User: The target is human Enhancer of rudimentary homolog: SHTILLVQPTKRPEGRTYADYESVNECMEGVCKMYEEHLKRMNPNSPSITYDISQLFDFIDDLADLSCLVYRADTQTYQPYNKDWIKEKIYVLLRRQAQQAGK

The starting binder is a nanobody: EVQLVESGGGVVQPGGSLRLSCAASGFTFSKSIMSWVRQAPGKGPEWVSSIMPSGNIKLYADSVKGRFTISRDNSKNTLYLQMNSLRPEDTALYYCARDLLVVRSDSDLSYLYHSSQGTLVTVSS

Predicted structure:
Amino acid sequence: SHTILLVQPTKRPEGRTYADYESVNECMEGVCKMYEEHLKRMNPNSPSITYDISQLFDFIDDLADLSCLVYRADTQTYQPYNKDWIKEKIYVLLRRQAQQAGK
Amino acid sequence: EVQLVESGGGVVQPGGSLRLSCAASGFTFSKSIMSWVRQAPGKGPEWVSSIMPSGNIKLYADSVKGRFTISRDNSKNTLYLQMNSLRPEDTALYYCARDLLVVRSDSDLSYLYHSSQGTLVTVSS
């Protein structure tokens, strides 16, 4: 489903931004990439990035707001979801990827 | 400091049941993803099950799906694993863990779990 990510990094509303994705899973990968870009800026000399899910969740908690709108074809409307839902979907995605890789 | 104390292990015949408990302290249990991991003799760790902070989403390894049930009581900071229809291959040391899924830039995933004593489950006739 088409998914719109809404991001407010700080309390300042002029910092609001959005991105859209073709699916919920792509949106969740997008949130992970947002954190990875943050880490790259903090560690520009490192060729690789390593983090655990608690660090990602702390980053999400530190954002002033994070939410997404998921298109529902049955109602032809967008359903809003909050930070807690996003964290849960990210974990499910990453756990399934680990299982597929035999981990 | 994080402390995890498992209990409920023992010796049981094939087809039997056991219920494992894990008392947690030193972190905000109600905000944490919790998991059960087991290690059979001579093998590496095997993820068994995970439960989200709310308790509403539960995940299971294929080898235990339909036989094991994970649950939590956030008011008691306690994690549970109900194990039914036990088989000899379920014999292992069972650990509860605060689940810390590690991501690397090369798309490899790995797990980092807080250490604990574990509780031994032996399934033998």
């Amino acid at each position: 489903s088409h998914t719109i990510l809404l991001v407010q990094p700080t309390k300042r509303p002029e910092g609001r931004t959005y991105a859209d994705y073709e699916s919920v899973n792509e949106c969740m990968e997008g949130v992970c990439k947002m954190y990875e870009e943050h880490l790259k800026r903090m560690n520009p000399n490192s060729p690789s990035i390593t983090y655990d899910i608690s660090q990602l969740f702390d980053f999400i908690d530190d954002l002033a707001d994070l939410s997404c709108l998921v298109y529902r074809a049955d109602t032809q409307t967008y359903q809003p979801y909050n930070k807690d839902w996003i964290k849960e979907k990210i974990y499910v995605l990453l756990r399934r990827q680990a299982q597929q890789a035999g981990k | 400091e994080v402390q995890l104390v498992e209990s409920g292990g023992g010796v049981v015949q094939p087809g039997g049941s056991l219920r494992l408990s894990c008392a947690a302290s030193g972190f905000t249990f109600s905000k944490s993803i919790m998991s059960w991991v087991r290690q059979a003799p001579g093998k590496g760790p095997e993820w068994v099950s995970s439960i989200m902070p709310s308790g509403n989403i539960k995940l299971y390894a294929d080898s235990v799906k339909g036989r094991f049930t994970i649950s939590r009581d956030n008011s008691k900071n306690t994690l549970y694993l109900q194990m039914n229809s036990l088989r000899p291959e379920d014999t292992a040391l069972y650990y509860c863990a605060r689940d810390l899924l590690v991501v690397r830039s090369d798309s490899d995933l790995s797990y980092l779990y807080h250490s604990s004593q574990g509780t031994l489950v032996t399934v033998s006739s």

Where does it sit?

Reply: It covers the target's strand from Thr50 to Asp52 and a helical surface including Ile53, Phe57, Tyr91, Leu94 and Arg95. Numbering is sequential along each chain, with no antibody scheme. All structures and binding outcomes here are computed predictions, not measurements.

User: Binder Ser54, Asp108 and Tyr113 make no steady contact. Does it bind better with Ser54→Asp, Asp108→Pro and Tyr113→Leu?

Reply: No, predicted binding is about the same, so the start remains the incumbent, the best design so far. Pro108 meets target Leu94 and Gln97, but Asp54 approaches the like charge of target Asp84, perhaps cancelling a gain.

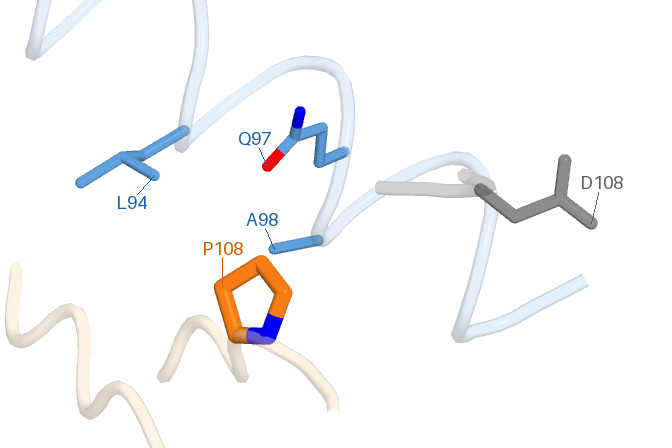
Asp108→Pro by target Leu94, Gln97 and Ala98, with the old side chain overlaid in gray, the new in orange and the target in blue. In every panel, a dashed line is a polar contact in that particular model; some don't hold up in repeat predictions, and the text doesn't count them.

User: Binder Leu59 rests on target Tyr91. Would dropping Leu59→Tyr from the panel mean missing a better binder?

Reply: No, drop it; predicted binding declines. The variant cannot be placed reliably, so crowding by the larger ring is only a guess.

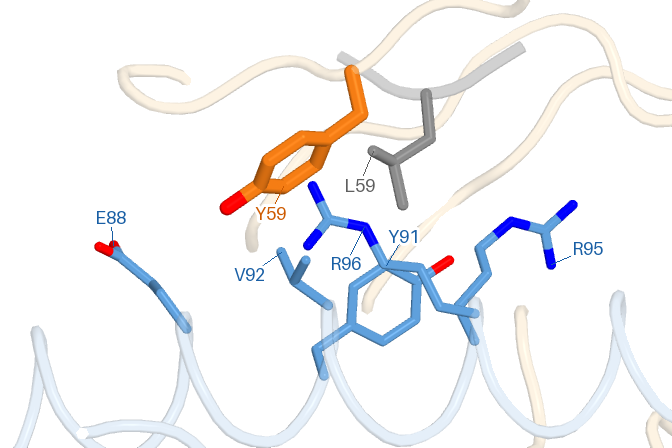
Leu59→Tyr by target Glu88, Tyr91 and Val92.

User: Binder Met52 touches target Glu88 and Tyr91, while binder Leu109 grazes target Lys103. Do Met52→Phe and Leu109→Pro weaken or strengthen the association?

Reply: They strengthen it in the prediction, and both carry forward. Phe52 keeps methionine's partners and adds target Phe57 and Lys87, while Pro109 meets target Gln97. A ring plausibly suits this aromatic patch, though this variant cannot separate the edits.

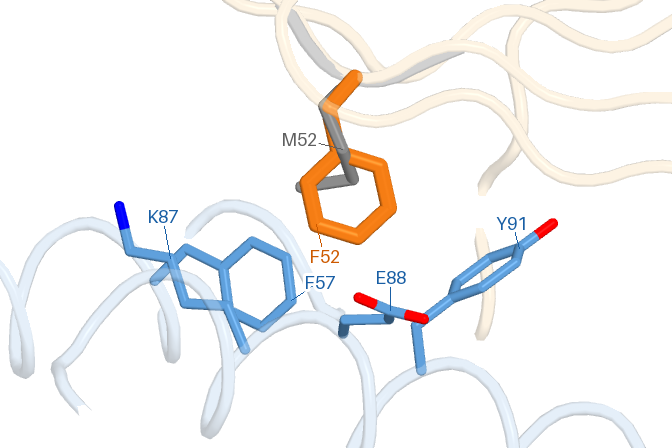
Met52→Phe by target Phe57, Lys87, Glu88 and Tyr91.

User: Binder Pro109 touches target Gln97, and binder Tyr111 lies against target Arg95 and Ala98. Is Pro109→His with Tyr111→Asp an upgrade over the incumbent?

Reply: No, it's a predicted sideways move, and neither is kept. His109 hydrogen-bonds to target Gln97, while Asp111 has no steady partner, so gain and loss may balance.

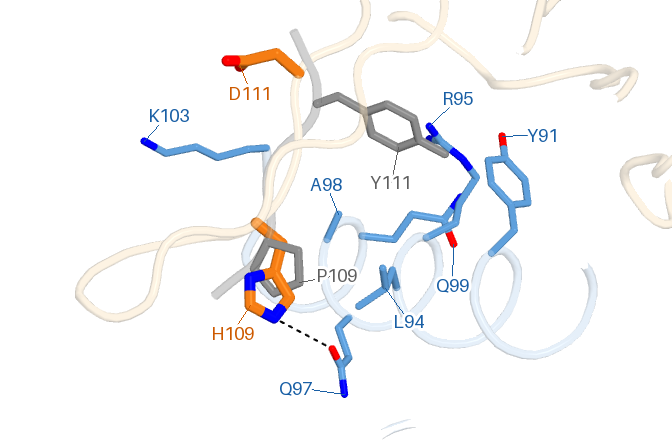
Pro109→His and Tyr111→Asp by target Arg95, Gln97 and Ala98.

User: Binder Asp99 hydrogen-bonds to target Tyr91. Is binding better with Asp99→Ile?

Reply: No, it is predicted to be worse. Ile99 still touches that ring, but its side chain cannot hydrogen-bond. Binder Leu101 also loses its backbone bond to target Ile53, suggesting that aspartate helps position the binder's loop.

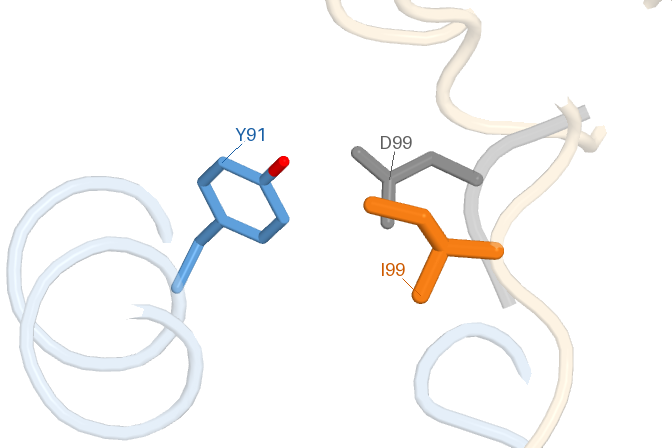
Asp99→Ile by target Tyr91.

User: Binder Tyr111 still lies against target Arg95 and Ala98. Would I miss a better binder by dropping Tyr111→Gln?

Reply: Yes, keep it; predicted binding improves, making this the incumbent. Gln111 only brushes target Ala98, so its contacts don't explain the gain.

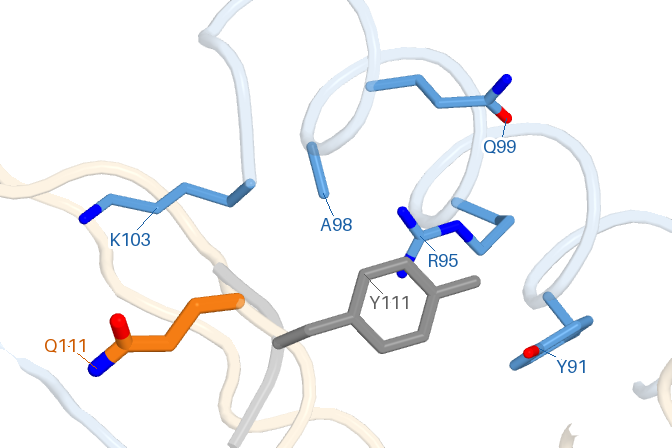
Tyr111→Gln by target Arg95 and Ala98.

User: Binder Ser50 hydrogen-bonds to target Tyr91. Binder Arg104 now makes salt bridges with target Glu29 and Glu36 and a backbone bond with target Ile49. Do Ser50→Met and Arg104→Asn weaken or strengthen binding?

Reply: Neither, by the prediction, so the incumbent stays. Those bonds go, but Asn104 hydrogen-bonds to target Thr50 and binder Gln111 to target Tyr91, which may compensate.

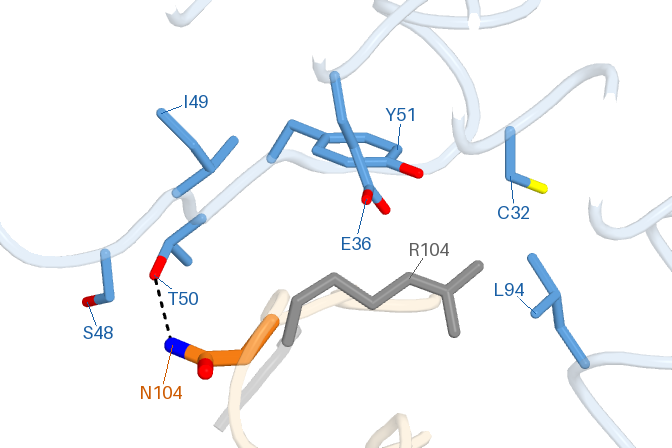
Arg104→Asn by target Glu36, Ile49 and Thr50.

User: Binder Ser110 and Gln111 both skim target Ala98. Is Ser110→Ile with Gln111→Leu an upgrade?

Reply: No, it's a predicted downgrade. Leu111 reaches target Arg95, Ile110 gains nothing, and binder Ile33 loses target Phe57. Neither edit can be blamed alone.

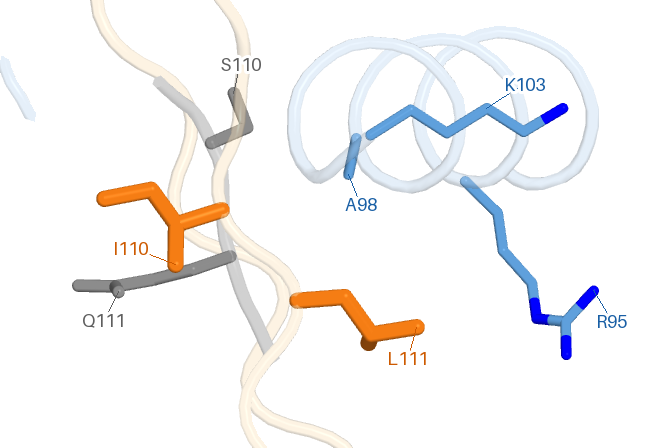
Ser110→Ile and Gln111→Leu by target Arg95, Ala98 and Lys103.

User: In the incumbent's model, binder Asp99 sits against target Asp52 and hydrogen-bonds to target Ser54. Is binding better with Asp99→Leu?

Reply: No, computed binding is worse. Leu99 meets target Leu94, the binder shifts, and its Phe52 loses target Phe57 and Lys87. Losing a polar anchor seems to outweigh any relief from charge repulsion.

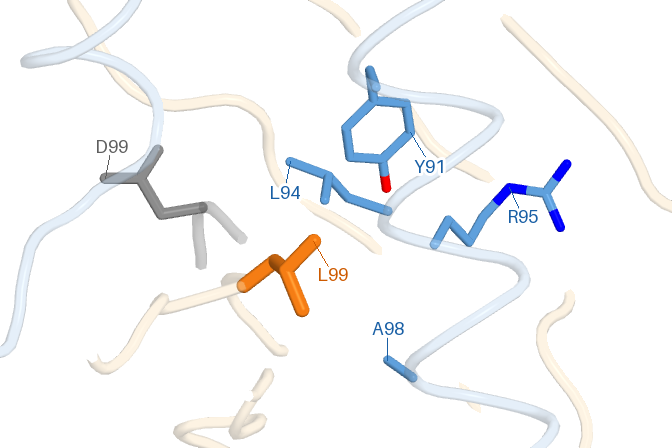
Asp99→Leu by target Tyr91, Leu94 and Arg95.

User: Binder Pro109 now touches target Ala101, and binder Leu112 grazes target Tyr91. Would skipping Pro109→Trp with Leu112→Asp mean missing a better binder?

Reply: No, expected binding is about the same, and neither is kept. Trp109 reaches target Tyr51, Ile53 and Leu94, while Asp112 has no steady partner. Added hydrophobic contact need not bring a net gain.

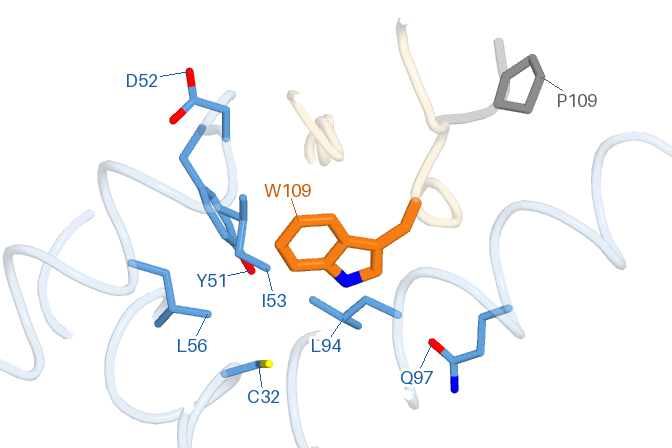
Pro109→Trp by target Tyr51, Ile53 and Leu94.

User: Binder Val103 rests on target Thr50. Does Val103→Pro weaken or strengthen the association?

Reply: It weakens the modelled association. Pro103 touches target Tyr51, Asp52 and Leu94, but the binder moves, bringing its Arg104 near the like charge of target Lys33. Proline is rigid and lacks a backbone NH, which probably suits pairing with a strand poorly.

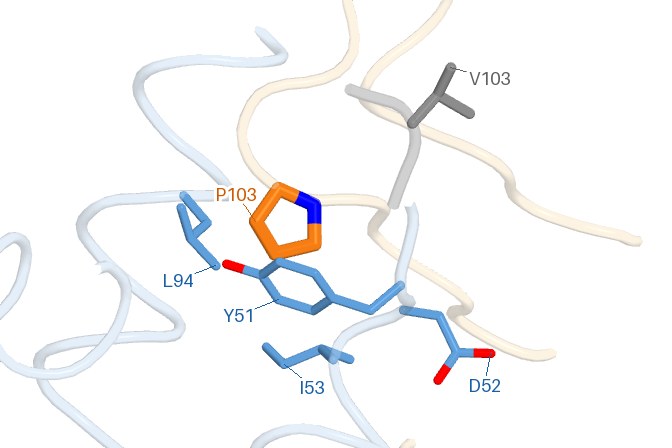
Val103→Pro by target Tyr51, Asp52 and Leu94.

User: Binder Phe52 contacts target Phe57, Lys87, Glu88 and Tyr91, and binder Asp99 bonds to target Ser54. Is binding better with Phe52→Val and Asp99→Lys?

Reply: No, it is predicted to be far worse. There is no reliable structure to interpret; losing the ring, reversing the charge or both could be responsible.

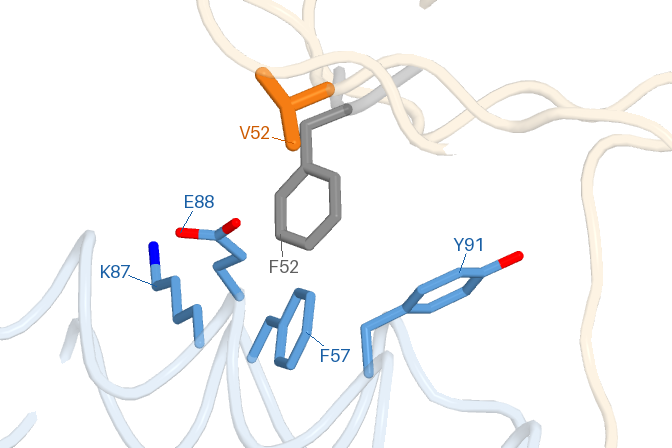
Phe52→Val by target Phe57, Lys87, Glu88 and Tyr91.

User: Binder Leu100 and Val102 currently pair backbones with target Ile53 and Tyr51, the leucine also touching target Tyr91 and Leu94. Binder Gln111 skims target Ala98. Would dropping the variant with Leu100→Arg, Val102→Ile and Gln111→Leu cost me a better binder?

Reply: Yes, keep it; predicted binding improves, and all three carry forward. Arg100 forms a salt bridge with target Asp52, Ile102 lies against that same aspartate, and Leu111 meets target Arg95. Charge pairing may help, but no edit is isolated, and Leu111 also appears in a losing variant.

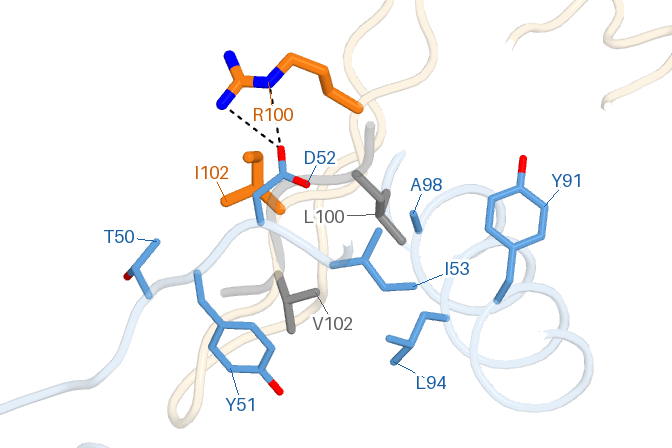
Leu100→Arg and Val102→Ile by target Tyr51, Asp52 and Ile53.

User: Binder Ile33 touches target Tyr91, and binder Lys58 has no steady partner. Do Ile33→Phe and Lys58→Thr weaken or strengthen binding?

Reply: They strengthen predicted binding slightly, and both join the incumbent. Phe33 spans target Ile53, Ser54, Phe57 and Tyr91, while Thr58 makes no steady contact. Binder Asp99 regains a salt bridge with target Arg95, but binder Ser50 loses its bond to target Tyr91. Fuller coverage of the hydrophobic patch may explain the small gain.

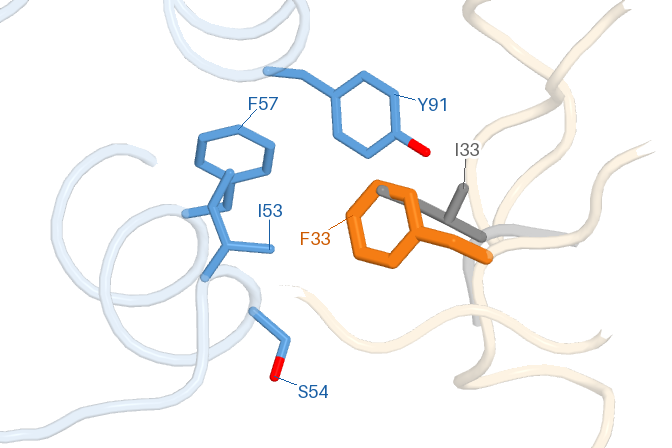
Ile33→Phe by target Ile53, Ser54, Phe57 and Tyr91.

User: Binder Phe33 and Phe52 share target Phe57 and Tyr91. Is Phe33→Ala with Phe52→Met an upgrade?

Reply: No, it's a large predicted downgrade. Ala33 keeps only target Tyr91, and Met52 touches target Glu88 and Tyr91. Neither reaches target Phe57, so the patch is probably underfilled.

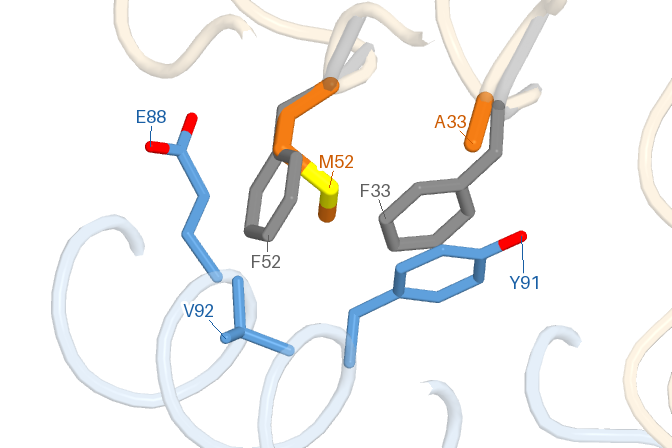
Phe33→Ala and Phe52→Met by target Glu88, Tyr91 and Val92.

User: Binder Phe52 touches target Phe57, Lys87 and Tyr91. Is binding better with Phe52→Met alone?

Reply: No, predicted binding is worse. Met52 keeps both aromatic partners but loses target Lys87. This isolates position 52, where a broad, rigid ring seems to fit better than a flexible chain. The steeper decline when Ala33 is included suggests that binder Phe33 matters too.

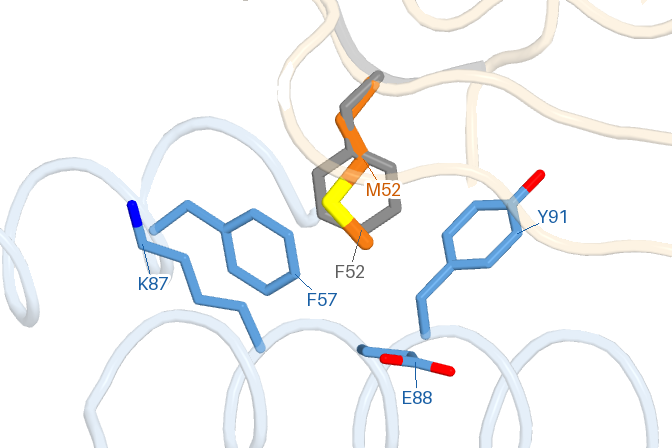
Phe52→Met by target Phe57, Lys87 and Tyr91.

User: Binder Ile102 touches target Asp52, and binder Arg104 touches target Thr50. Would omitting Ile102→Leu with Arg104→Thr mean missing a better binder?

Reply: No, drop it; computed binding declines. Leu102 keeps its partner and Thr104 hydrogen-bonds to target Thr50, but binder Val103 loses target Ile53 and Leu94. The loop may sit less snugly despite the new bond.

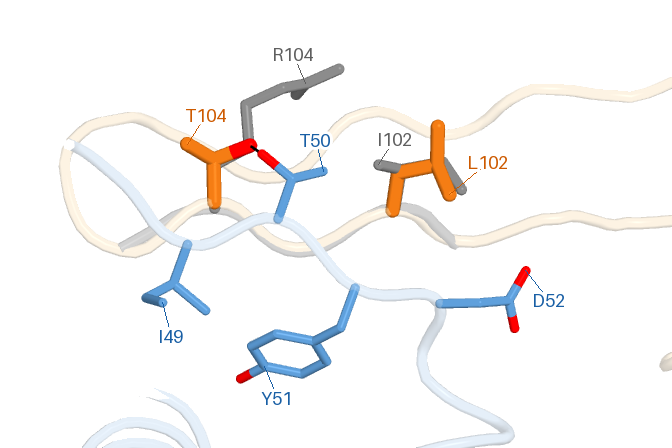
Ile102→Leu and Arg104→Thr by target Thr50 and Asp52.

User: Binder Arg100 bridges to target Asp52, while binder Leu101 and Ser105 pair backbones with target Ile53 and Ile49. Do Arg100→Tyr, Leu101→Met and Ser105→Tyr weaken or strengthen the association?

Reply: They greatly weaken it in the prediction. Met101 keeps leucine's contacts, but Tyr100 has no steady partner. Tyr105 keeps the backbone pairing and reaches target Glu36, yet loses serine's extra bond to target Ile49. The lost polar links are plausible causes, though none is isolated.

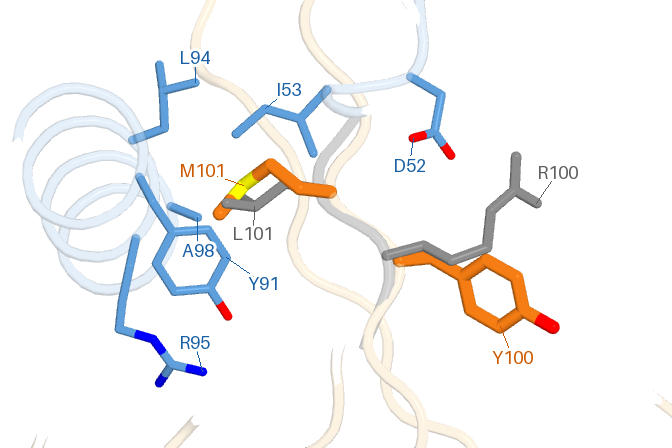
Arg100→Tyr and Leu101→Met by target Asp52, Ile53 and Tyr91.

User: Which design is best overall?

Reply: The incumbent carrying Ile33→Phe, Met52→Phe, Lys58→Thr, Leu100→Arg, Val102→Ile, Leu109→Pro and Tyr111→Leu. It is predicted to bind far better than the start, with a confidently modelled interface.

Its sequence is: EVQLVESGGGVVQPGGSLRLSCAASGFTFSKSFMSWVRQAPGKGPEWVSSIFPSGNITLYADSVKGRFTISRDNSKNTLYLQMNSLRPEDTALYYCARDRLIVRSDSDPSLLYHSSQGTLVTVSS

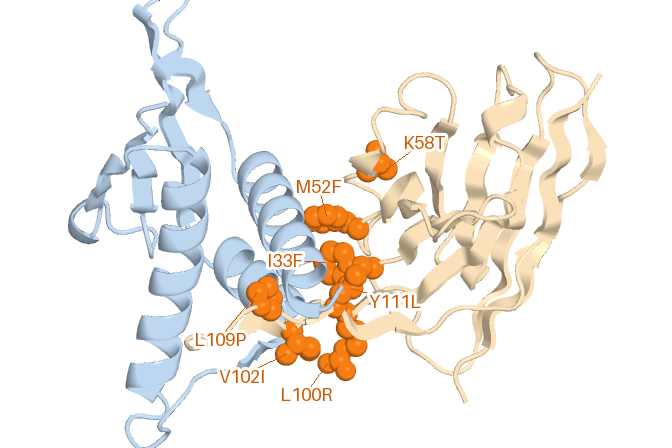
The final complex, with the target pale blue, the binder pale orange and changed side chains as orange spheres.

User: What does this target want from a binder?

Reply: The predictions favor aromatic rings at binder positions 33 and 52 over target Phe57 and Tyr91, with the clearest evidence at 52, and leucine rather than tyrosine nearby at 59.

They also favor a loop whose Leu101, Val103 and Ser105 pair backbones with target Ile53, Tyr51 and Ile49. Beside it, binder Asp99 and Arg100 complement the charges of target Arg95 and Asp52. Binder Pro109 and Leu111 lie along the target helix, where side-chain preferences are less clear.

They disfavor shrinking the rings, putting a hydrophobic residue at binder position 99 or proline at 103, and gaining contacts at the expense of the loop's fit.